# Mutating an antibody Fv against pyridoxamine 5'-phosphate oxidase

The target was pyridoxamine 5'-phosphate oxidase from *Nocardioides*.

Target sequence: MSIPVDVADLPAAVAGFEQAFLLTTPRNGERAGRVKAVSVAPVVEGGRVRLPGPGRGTVLNVQDNPEATLLFAPTDPAAHSLLVDGRAEVDGDDVVLVATSAVLHRSHA

Starting Fv (each chain numbered sequentially; H: marks heavy, L: light, and target residues have no prefix): VH: EVQLQQSGPELVKPGASVKVSCKASGYTFTDSTMYWVKQNHGESLEWIAYIIVRDDDAFYNQKFQGKATVTLDKSSSTAFMHLNSLTSEDSAVYYCARLSMGTFFWGQGTLVTVSA VL: QAVVTQESALTTSPGETVTLTCRSSTGDDVAGQLPNWVQEKPDHLFSGLIGVFNYRMPGVPARFSGSLTGDKAVLTITGAQTEDEAIYFCALWDDDDLVFGGGTKLTVL

A model of the two together, with the target as the first chain:
């Protein structure tokens, strides 16, 4: 079950989450098509999300494929996750995700 | 300030069609989702459809499949709802509503009266 | 399909605390249905009050708050004022539907 969340509402929507993961997928090379997930500490600035130092493997994936997803995971497994899709840019050792869409998702009980 | 300005009231005959407009201002139209909501004679509210503006993706409540069609003009930040084959049961106030944090910023409403 | 149930009418006085309740016919999962609250003032003037996660919308006075108690969503007005006389709708997400309650008419004498 997914409920749309406006990109403009991201600062308010993320406030209750303590965990986030950046998901990237290379298009080329030996690991092409394989998702890499890393823990991140996002800094949300409107529709842009800064991800400080997510690791070299993640930076390389973004340079190869800028399509990325940021997952905010709930502490309570029955609660909603927030999924933020966008295009990522590399800024030194950091990644900046320019969000294009977001949804609240929950498993059906 | 978010503002949704809807077109004026419509008095139409059974079998006719109506197109309601909703001009948005005060926010980035393409970053949003627009809902359309029906209120029968001051009674409970029902969602009709929503459209994800960036992707121009429209989704419909099953109850309104075939009755309503929603569209956009992104260049004018305007949403539209077309209602076809009107009957007296379609007489209601219709609202556009911009989704925000799971609730809405609301238009002023458009009264549609279907009278023989 | 879920039915969202609210009190039809409540009366309070200026300065009093009043609570409005919201239940789902499908049972005990009101929290997972992301309750939200809408105010209708005379001449069809609708305003979103409380969004998901009990988020108070911009410009809404601090006397309005949302909460969850057992199988109910609750809107509390702490120190009601005469301008709070209105109809209050609860809405719940029921799977991929948004379902509105019938509204509570609040009278402030």
């Amino acid at each position: 079950m997914s409920i749309p969340v406006d990109v403009a509402d991201l600062p308010a929507a993320v406030a209750g989450f303590e965990q986030a993961f950046l998901l990237t997928t290379p298009r080329n090379g030996e690991r092409a098509g394989r998702v890499k997930a890393v823990s991140v500490a996002p800094v949300v600035e409107g529709g842009r999300v800064r991800l400080p130092g997510p690791g070299r493997g993640t930076v390389l994936n973004v340079q190869d494929n800028p399509e990325a997803t940021l997952l905010f995971a709930p502490t309570d497994p029955a609660a909603h996750s927030l999924l933020v899709d966008g295009r990522a840019e590399v800024d030194g050792d950091d990644v900046v995700l320019v969000a294009t869409s977001a949804v609240l998702h929950r498993s059906h009980a | 300030e978010v503002q949704l300005q809807q077109s004026g009231p419509e008095l139409v005959k059974p079998g006719a069609s109506v197109k309601v407009s909703c001009k948005a201002s005060g926010y980035t139209f393409t970053d949003s989702t627009m809902y359309w909501v029906k209120q029968n004679h001051g009674e409970s509210l029902e969602w009709i459809a929503y459209i994800i503006v960036r992707d121009d993706d429209a989704f419909y409540n099953q109850k309104f499949q075939g009755k309503a069609t929603v569209t956009l003009d992104k260049s004018s930040s305007t949403a539209f709802m077309h209602l076809n084959s009107l009957t007296s049961e379609d007489s209601a106030v219709y609202y556009c509503a911009r989704l925000s944090m799971g609730t809405f910023f609301w238009g002023q409403g458009t009264l549609v009266t279907v009278s023989a | 399909q879920a039915v969202v149930t609210q009190e039809s009418a409540l009366t309070t006085s200026p300065g009093e605390t009043v609570t409005l309740t919201c239940r789902s016919s499908t049972g005990d999962d009101v929290a997972g249905q992301l309750p939200n609250w809408v105010q209708e003032k005379p001449d069809h003037l609708f305003s979103g009050l409380i969004g998901v996660f009990n988020y108070r919308m911009p410009g809404v006075p601090a006397r309005f708050s949302g909460s969850l108690t057992g199988d109910k969503a609750v809107l509390t007005i702490t120190g009601a004022q005469t301008e709070d006389e209105a109809i209050y709708f609860c809405a719940l997400w029921d799977d991929d539907d948004l379902v509105f309650g019938g509204g509570t008419k609040l009278t402030v004498l």

All structures and binding changes described here are computational predictions, not experimental observations.

## Step 1: H:R98→K

With H:R98→K in CDR-H3, the Fv was about as good a predicted binder as the starting design. Lysine kept the salt bridge that arginine had made with D6, suggesting that either positive side chain could serve. H:R98 stayed.

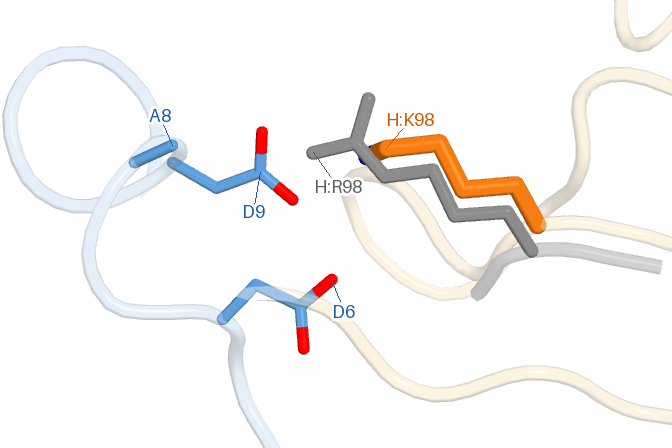
H:R98→K near D6, A8 and D9, with the old side chain in gray, the new one in orange and target residues in blue. Only one of the repeated predictions is pictured each time, with dashes for its possible hydrogen bonds; a bond that most other predictions lack is treated as absent in the text.

## Step 2: L:V52→Y

L:V52→Y in CDR-L2 gave a poorer predicted binder than the start. Valine had only grazed L104, whereas tyrosine packed against it, and H:D31 gained backbone hydrogen bonds to V7 and A8. These added contacts did not explain the decline. Valine was kept.

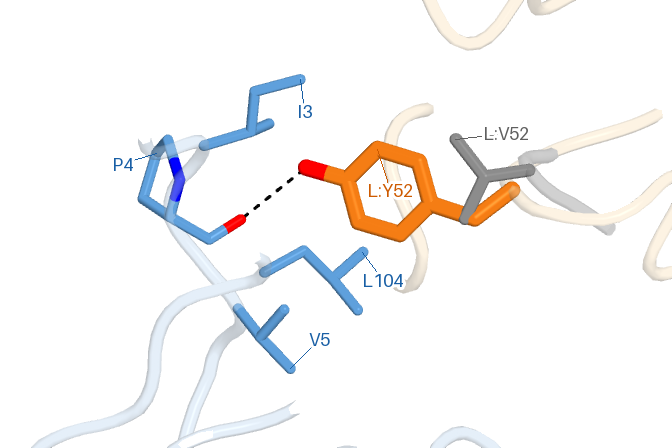
L:V52→Y with target residues I3, P4, V5 and L104.

## Step 3: H:L99→F

The CDR-H3 mutation H:L99→F produced a far poorer predicted binder. Leucine had packed against P4, but with phenylalanine the Fv could not be placed reliably on the target. A rigid aromatic ring may have been too bulky beside this proline, and the mutation was dropped.

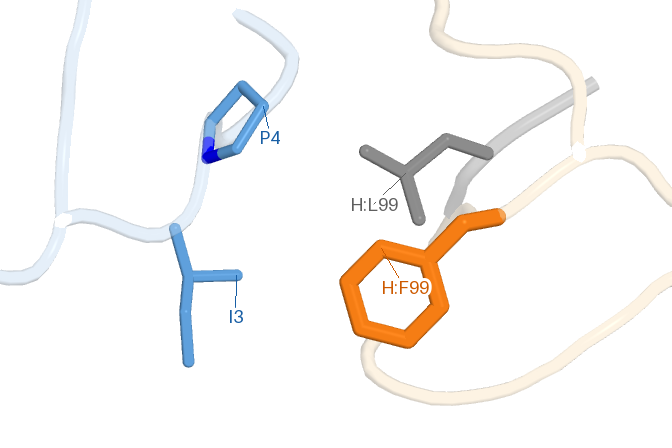
H:L99→F beside I3 and P4.

## Step 4: L:V52→R

L:V52→R made the Fv a much poorer predicted binder. Valine's light touch on L104 gave way to an uncertain binding arrangement. Arginine and tyrosine are both much larger than valine, so room may have been limited here, and a charge would also be awkward beside leucine. L:V52 remained.

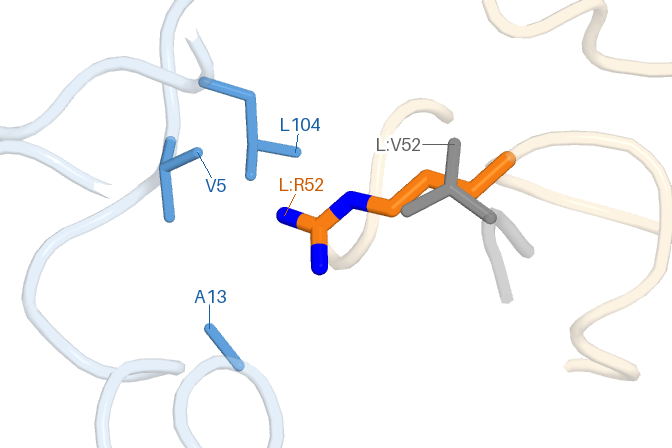
L:V52→R with V5, A13 and L104.

## Step 5: H:S100→D

A far poorer predicted binder came from H:S100→D in CDR-H3. Serine had hydrogen-bonded to the helix residue D9, while the mutant yielded no trustworthy complex. Replacing the hydroxyl with a carboxylate probably removed a donor and set two negative charges against each other. The starting design was still the best design so far.

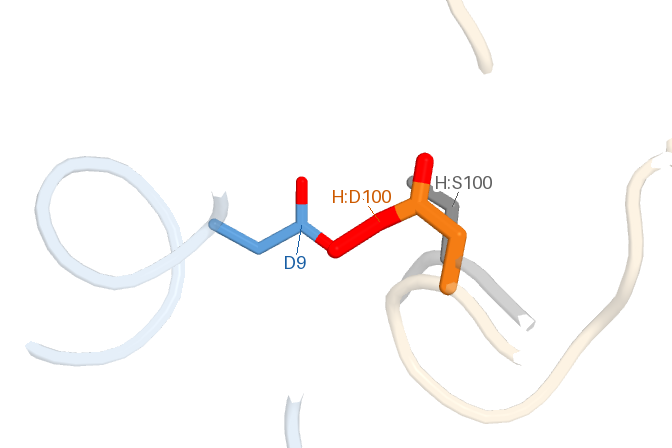
H:S100→D next to D9.

## Step 6: L:G32→Q

After L:G32→Q in CDR-L1, the Fv was a better predicted binder. Glycine had offered only a backbone hydrogen bond to R106. Glutamine hydrogen-bonded to D76 and the backbone of A79, and packed against A78. Its length and neutral amide apparently suited this target loop, reaching polar groups that glycine could not. This became the best design so far.

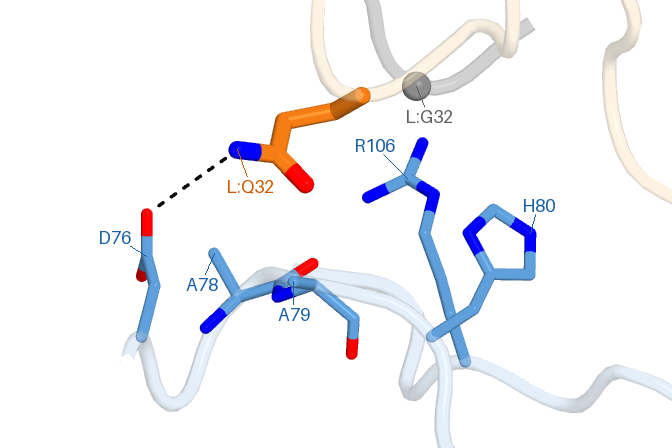
L:G32→Q among D76, A78, A79, H80 and R106.

## Step 7: H:T28→D

Adding H:T28→D in CDR-H1 gave a better predicted binder than L:G32→Q alone. Neither threonine nor aspartate made lasting contact with the target. Nearby H:D31, however, now packed against D6 and hydrogen-bonded to the backbone of V7, at the cost of bringing like charges together. The benefit may have come indirectly, through a shift in the CDR loop. The mutation was carried forward.

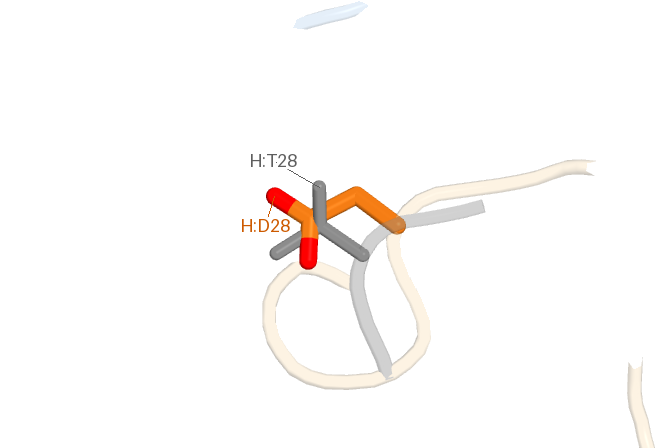
H:T28→D, with no target residue near enough to be drawn.

## Step 8: H:S32→Y

H:S32→Y in CDR-H1 left a far poorer predicted binder than the best design so far. Serine had just brushed D6, whereas tyrosine packed against D6 and A8. H:T33 gained hydrogen bonding to D6, and H:Y50 packed against P4. Meanwhile H:D31 lost its packing and close like-charge approach to D6, along with its bond to the V7 backbone.

The large ring may have displaced the loop, though this exchange of contacts did not clearly explain so large a drop. Serine stayed.

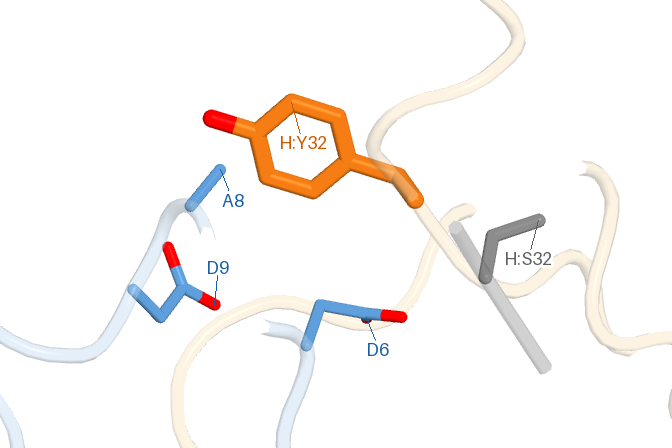
H:S32→Y near D6, A8 and D9.

## Step 9: H:I52→M

The Fv carrying H:I52→M in CDR-H2 was a poorer predicted binder. Methionine packed against P4, which isoleucine had scarcely reached, but H:D31 drew away from D6 and lost a hydrogen bond to the A8 backbone. Branched isoleucine may have supported the neighbouring loop better than flexible methionine did. The mutation was not kept.

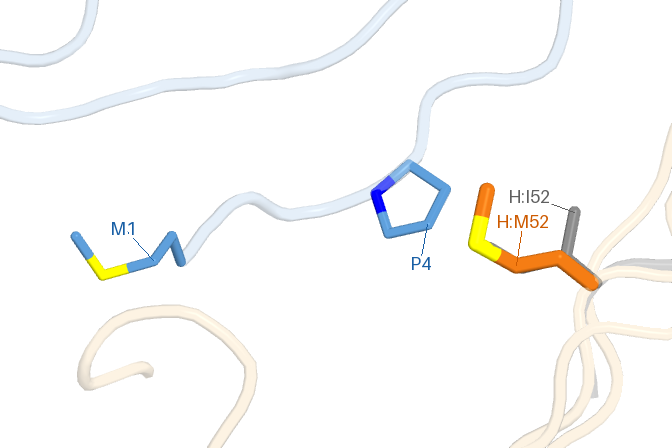
H:I52→M with M1 and P4.

## Step 10: L:D96→Y

L:D96→Y in CDR-L3 resulted in a poorer predicted binder. Aspartate had packed against M1 and formed a backbone-to-backbone hydrogen bond with it, and tyrosine retained only the packing. Also lost were the packing of H:T33 on P4 and H:F59 on M1, and the hydrogen bond from L:D95 to H108. The ring seemed to unsettle the fit around the target's N-terminus, so aspartate remained.

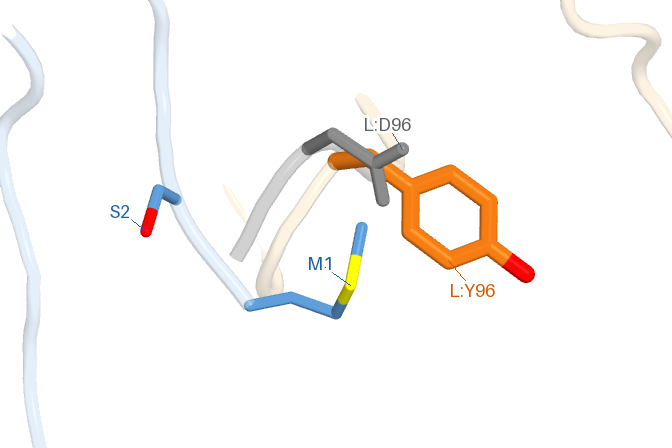
L:D96→Y beside M1 and S2.

## Step 11: L:P35→G

With L:P35→G in CDR-L1, the design became a much poorer predicted binder. Proline had no persistent target contact, yet without it no dependable complex emerged. Proline restricts the backbone and glycine frees it, so the mutation may have loosened the loop carrying the interface residues L:Q32 and L:L34. It was discarded.

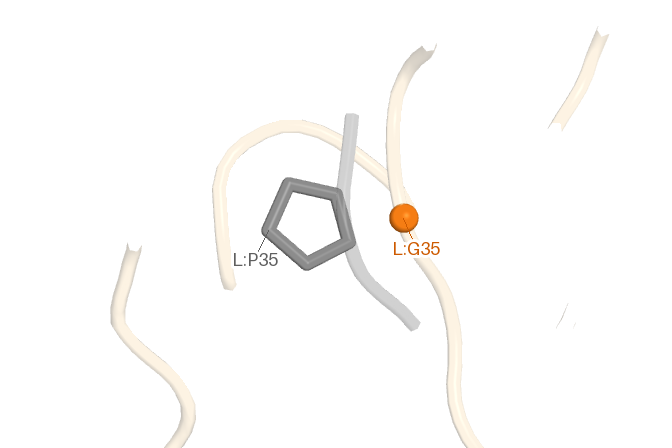
L:P35→G, with no target residue within drawing range.

## Step 12: H:D31→T

H:D31→T in CDR-H1 yielded a better predicted binder. Aspartate had packed against D6 and V7 and hydrogen-bonded to the V7 and A8 backbone, but it sat close to the negative charge of D6. Threonine hydrogen-bonded to D6 itself and still packed against V7. Exchanging repulsion for a neutral hydrogen-bond partner probably outweighed the lost backbone bonds. The mutation joined L:G32→Q and H:T28→D in the best design so far.

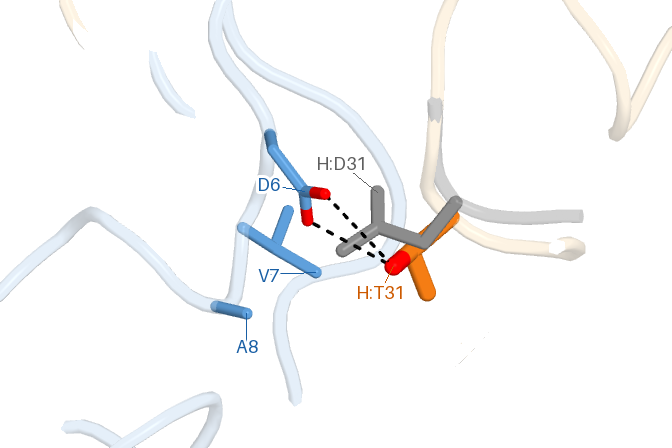
H:D31→T with D6, V7 and A8.

## Step 13: L:F53→A

Against this new baseline, L:F53→A in CDR-L2 was a far poorer predicted binder. Phenylalanine had packed against F17 and L104, while alanine held no lasting contact. Although L:L34 gained packing on I3, H:I52 lost P4, H:F59 lost M1, and H:M101 lost its backbone hydrogen bond to D9. The ring appeared to be a hydrophobic anchor that also steadied the heavy chain's contacts, and it was retained.

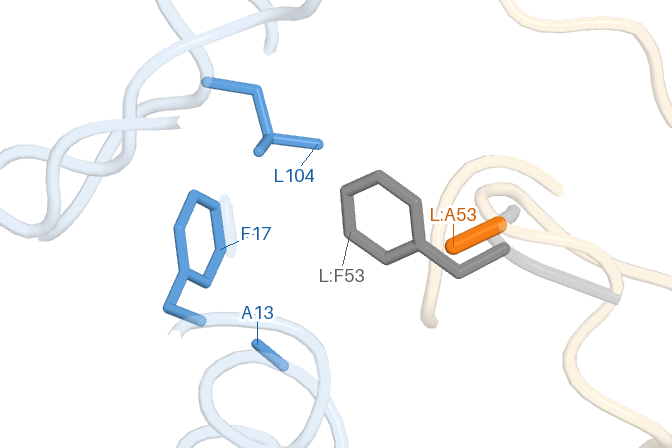
L:F53→A near A13, F17 and L104.

## Step 14: L:D96→F

L:D96→F made a poorer predicted binder. Aspartate's packing and backbone hydrogen bond with M1 disappeared, leaving phenylalanine in faint contact with S2. Packing was also lost between H:I52 and P4, H:F59 and M1, and L:D95 and H108. As with tyrosine, an aromatic side chain seemed to disturb the backbone pairing with M1. L:D96 stayed.

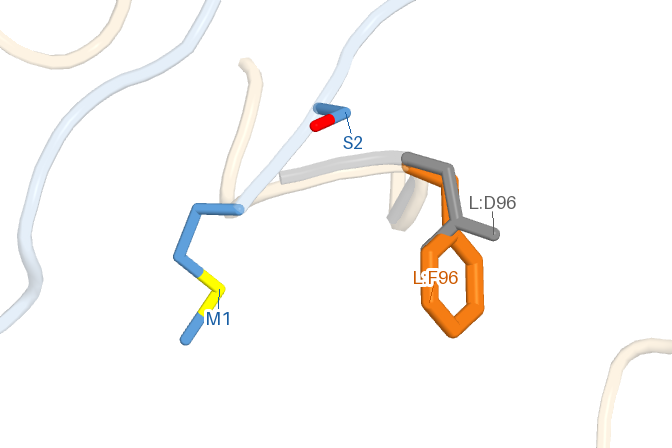
L:D96→F beside M1 and S2.

## Step 15: H:M101→F

The CDR-H3 variant H:M101→F was a far poorer predicted binder. Methionine had lain along the target helix, packing against D9, A12 and A13 while its backbone hydrogen-bonded to D9. With phenylalanine, the placement of the Fv was uncertain. A wide, rigid ring may not have fitted where a slender chain did, and methionine was kept.

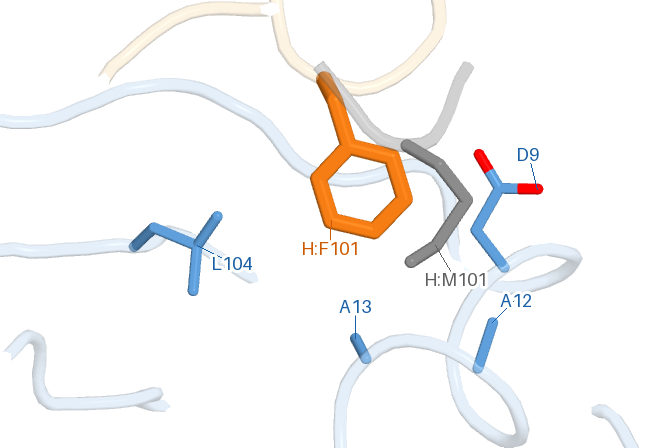
H:M101→F with D9, A12, A13 and L104.

## Step 16: H:M101→R

H:M101→R likewise gave a much poorer predicted binder. Methionine's helix packing and backbone bond to D9 were replaced by no reliable binding geometry, even though arginine could in principle pair with D9. Together with the phenylalanine result, this suggested a snug, largely nonpolar site that needed methionine's shape as well as its lack of charge. The mutation was dropped.

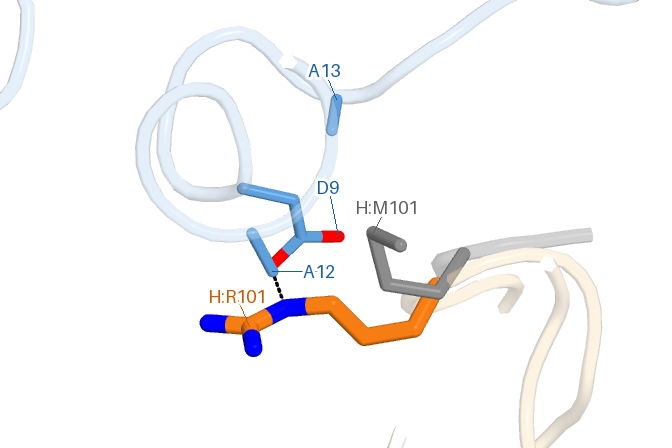
H:M101→R near D9, A12 and A13.

## The final design

The best design overall carried L:G32→Q, H:T28→D and H:D31→T. It was a far better predicted binder than the start, and its interface was modelled with confidence. In this complex L:Q32 packed against A78 and R106 and made a backbone hydrogen bond to R106, so its earlier bonds to D76 and A79 were not fixed features.

Final Fv: VH: EVQLQQSGPELVKPGASVKVSCKASGYDFTTSTMYWVKQNHGESLEWIAYIIVRDDDAFYNQKFQGKATVTLDKSSSTAFMHLNSLTSEDSAVYYCARLSMGTFFWGQGTLVTVSA VL: QAVVTQESALTTSPGETVTLTCRSSTGDDVAQQLPNWVQEKPDHLFSGLIGVFNYRMPGVPARFSGSLTGDKAVLTITGAQTEDEAIYFCALWDDDDLVFGGGTKLTVL

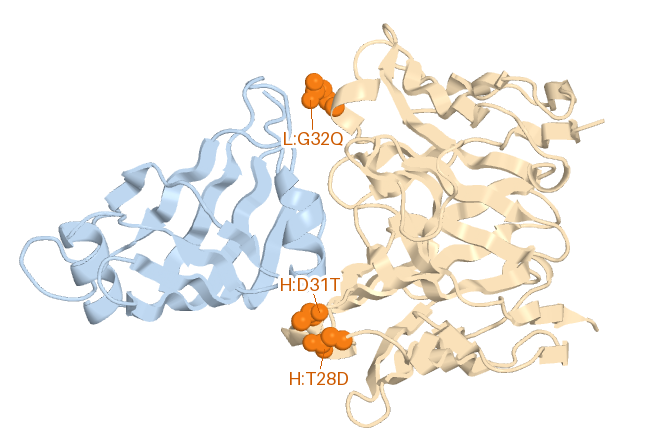
The whole final complex, with the target in pale blue, the binder in pale orange and side chains that differ from the start as orange spheres.

## What the target wants from a binder

At the acidic residues D6 and D9, the predictions favored positive or neutral hydrogen-bonding partners: arginine or lysine at H:98, threonine at H:31 and serine at H:100. Aspartate was less suitable at both H:31 and H:100, although it helped at H:28, away from direct contact.

For nonpolar packing, they favored H:L99 and H:I52 on P4, H:M101 along A12 and A13, and the ring of L:F53 on F17 and L104. At the edges, they preferred glutamine at L:32 near A78 and R106, and L:D96 pairing its backbone with M1. H:R54 on T100, H:F59 on M1, L:L34 on H80, L:Y55 on A12, L:W93 on I3 and L:D95 on H108 also contributed contacts, but were never varied.

The predictions argued against aromatic replacements at H:32, H:99, H:101, L:52 and L:96, against arginine at H:101 or L:52, and against trimming L:F53 or loosening L:P35. Extra packing alone did not make a better predicted binder. The favored designs kept the existing hydrophobic fit and improved the polar contacts around it.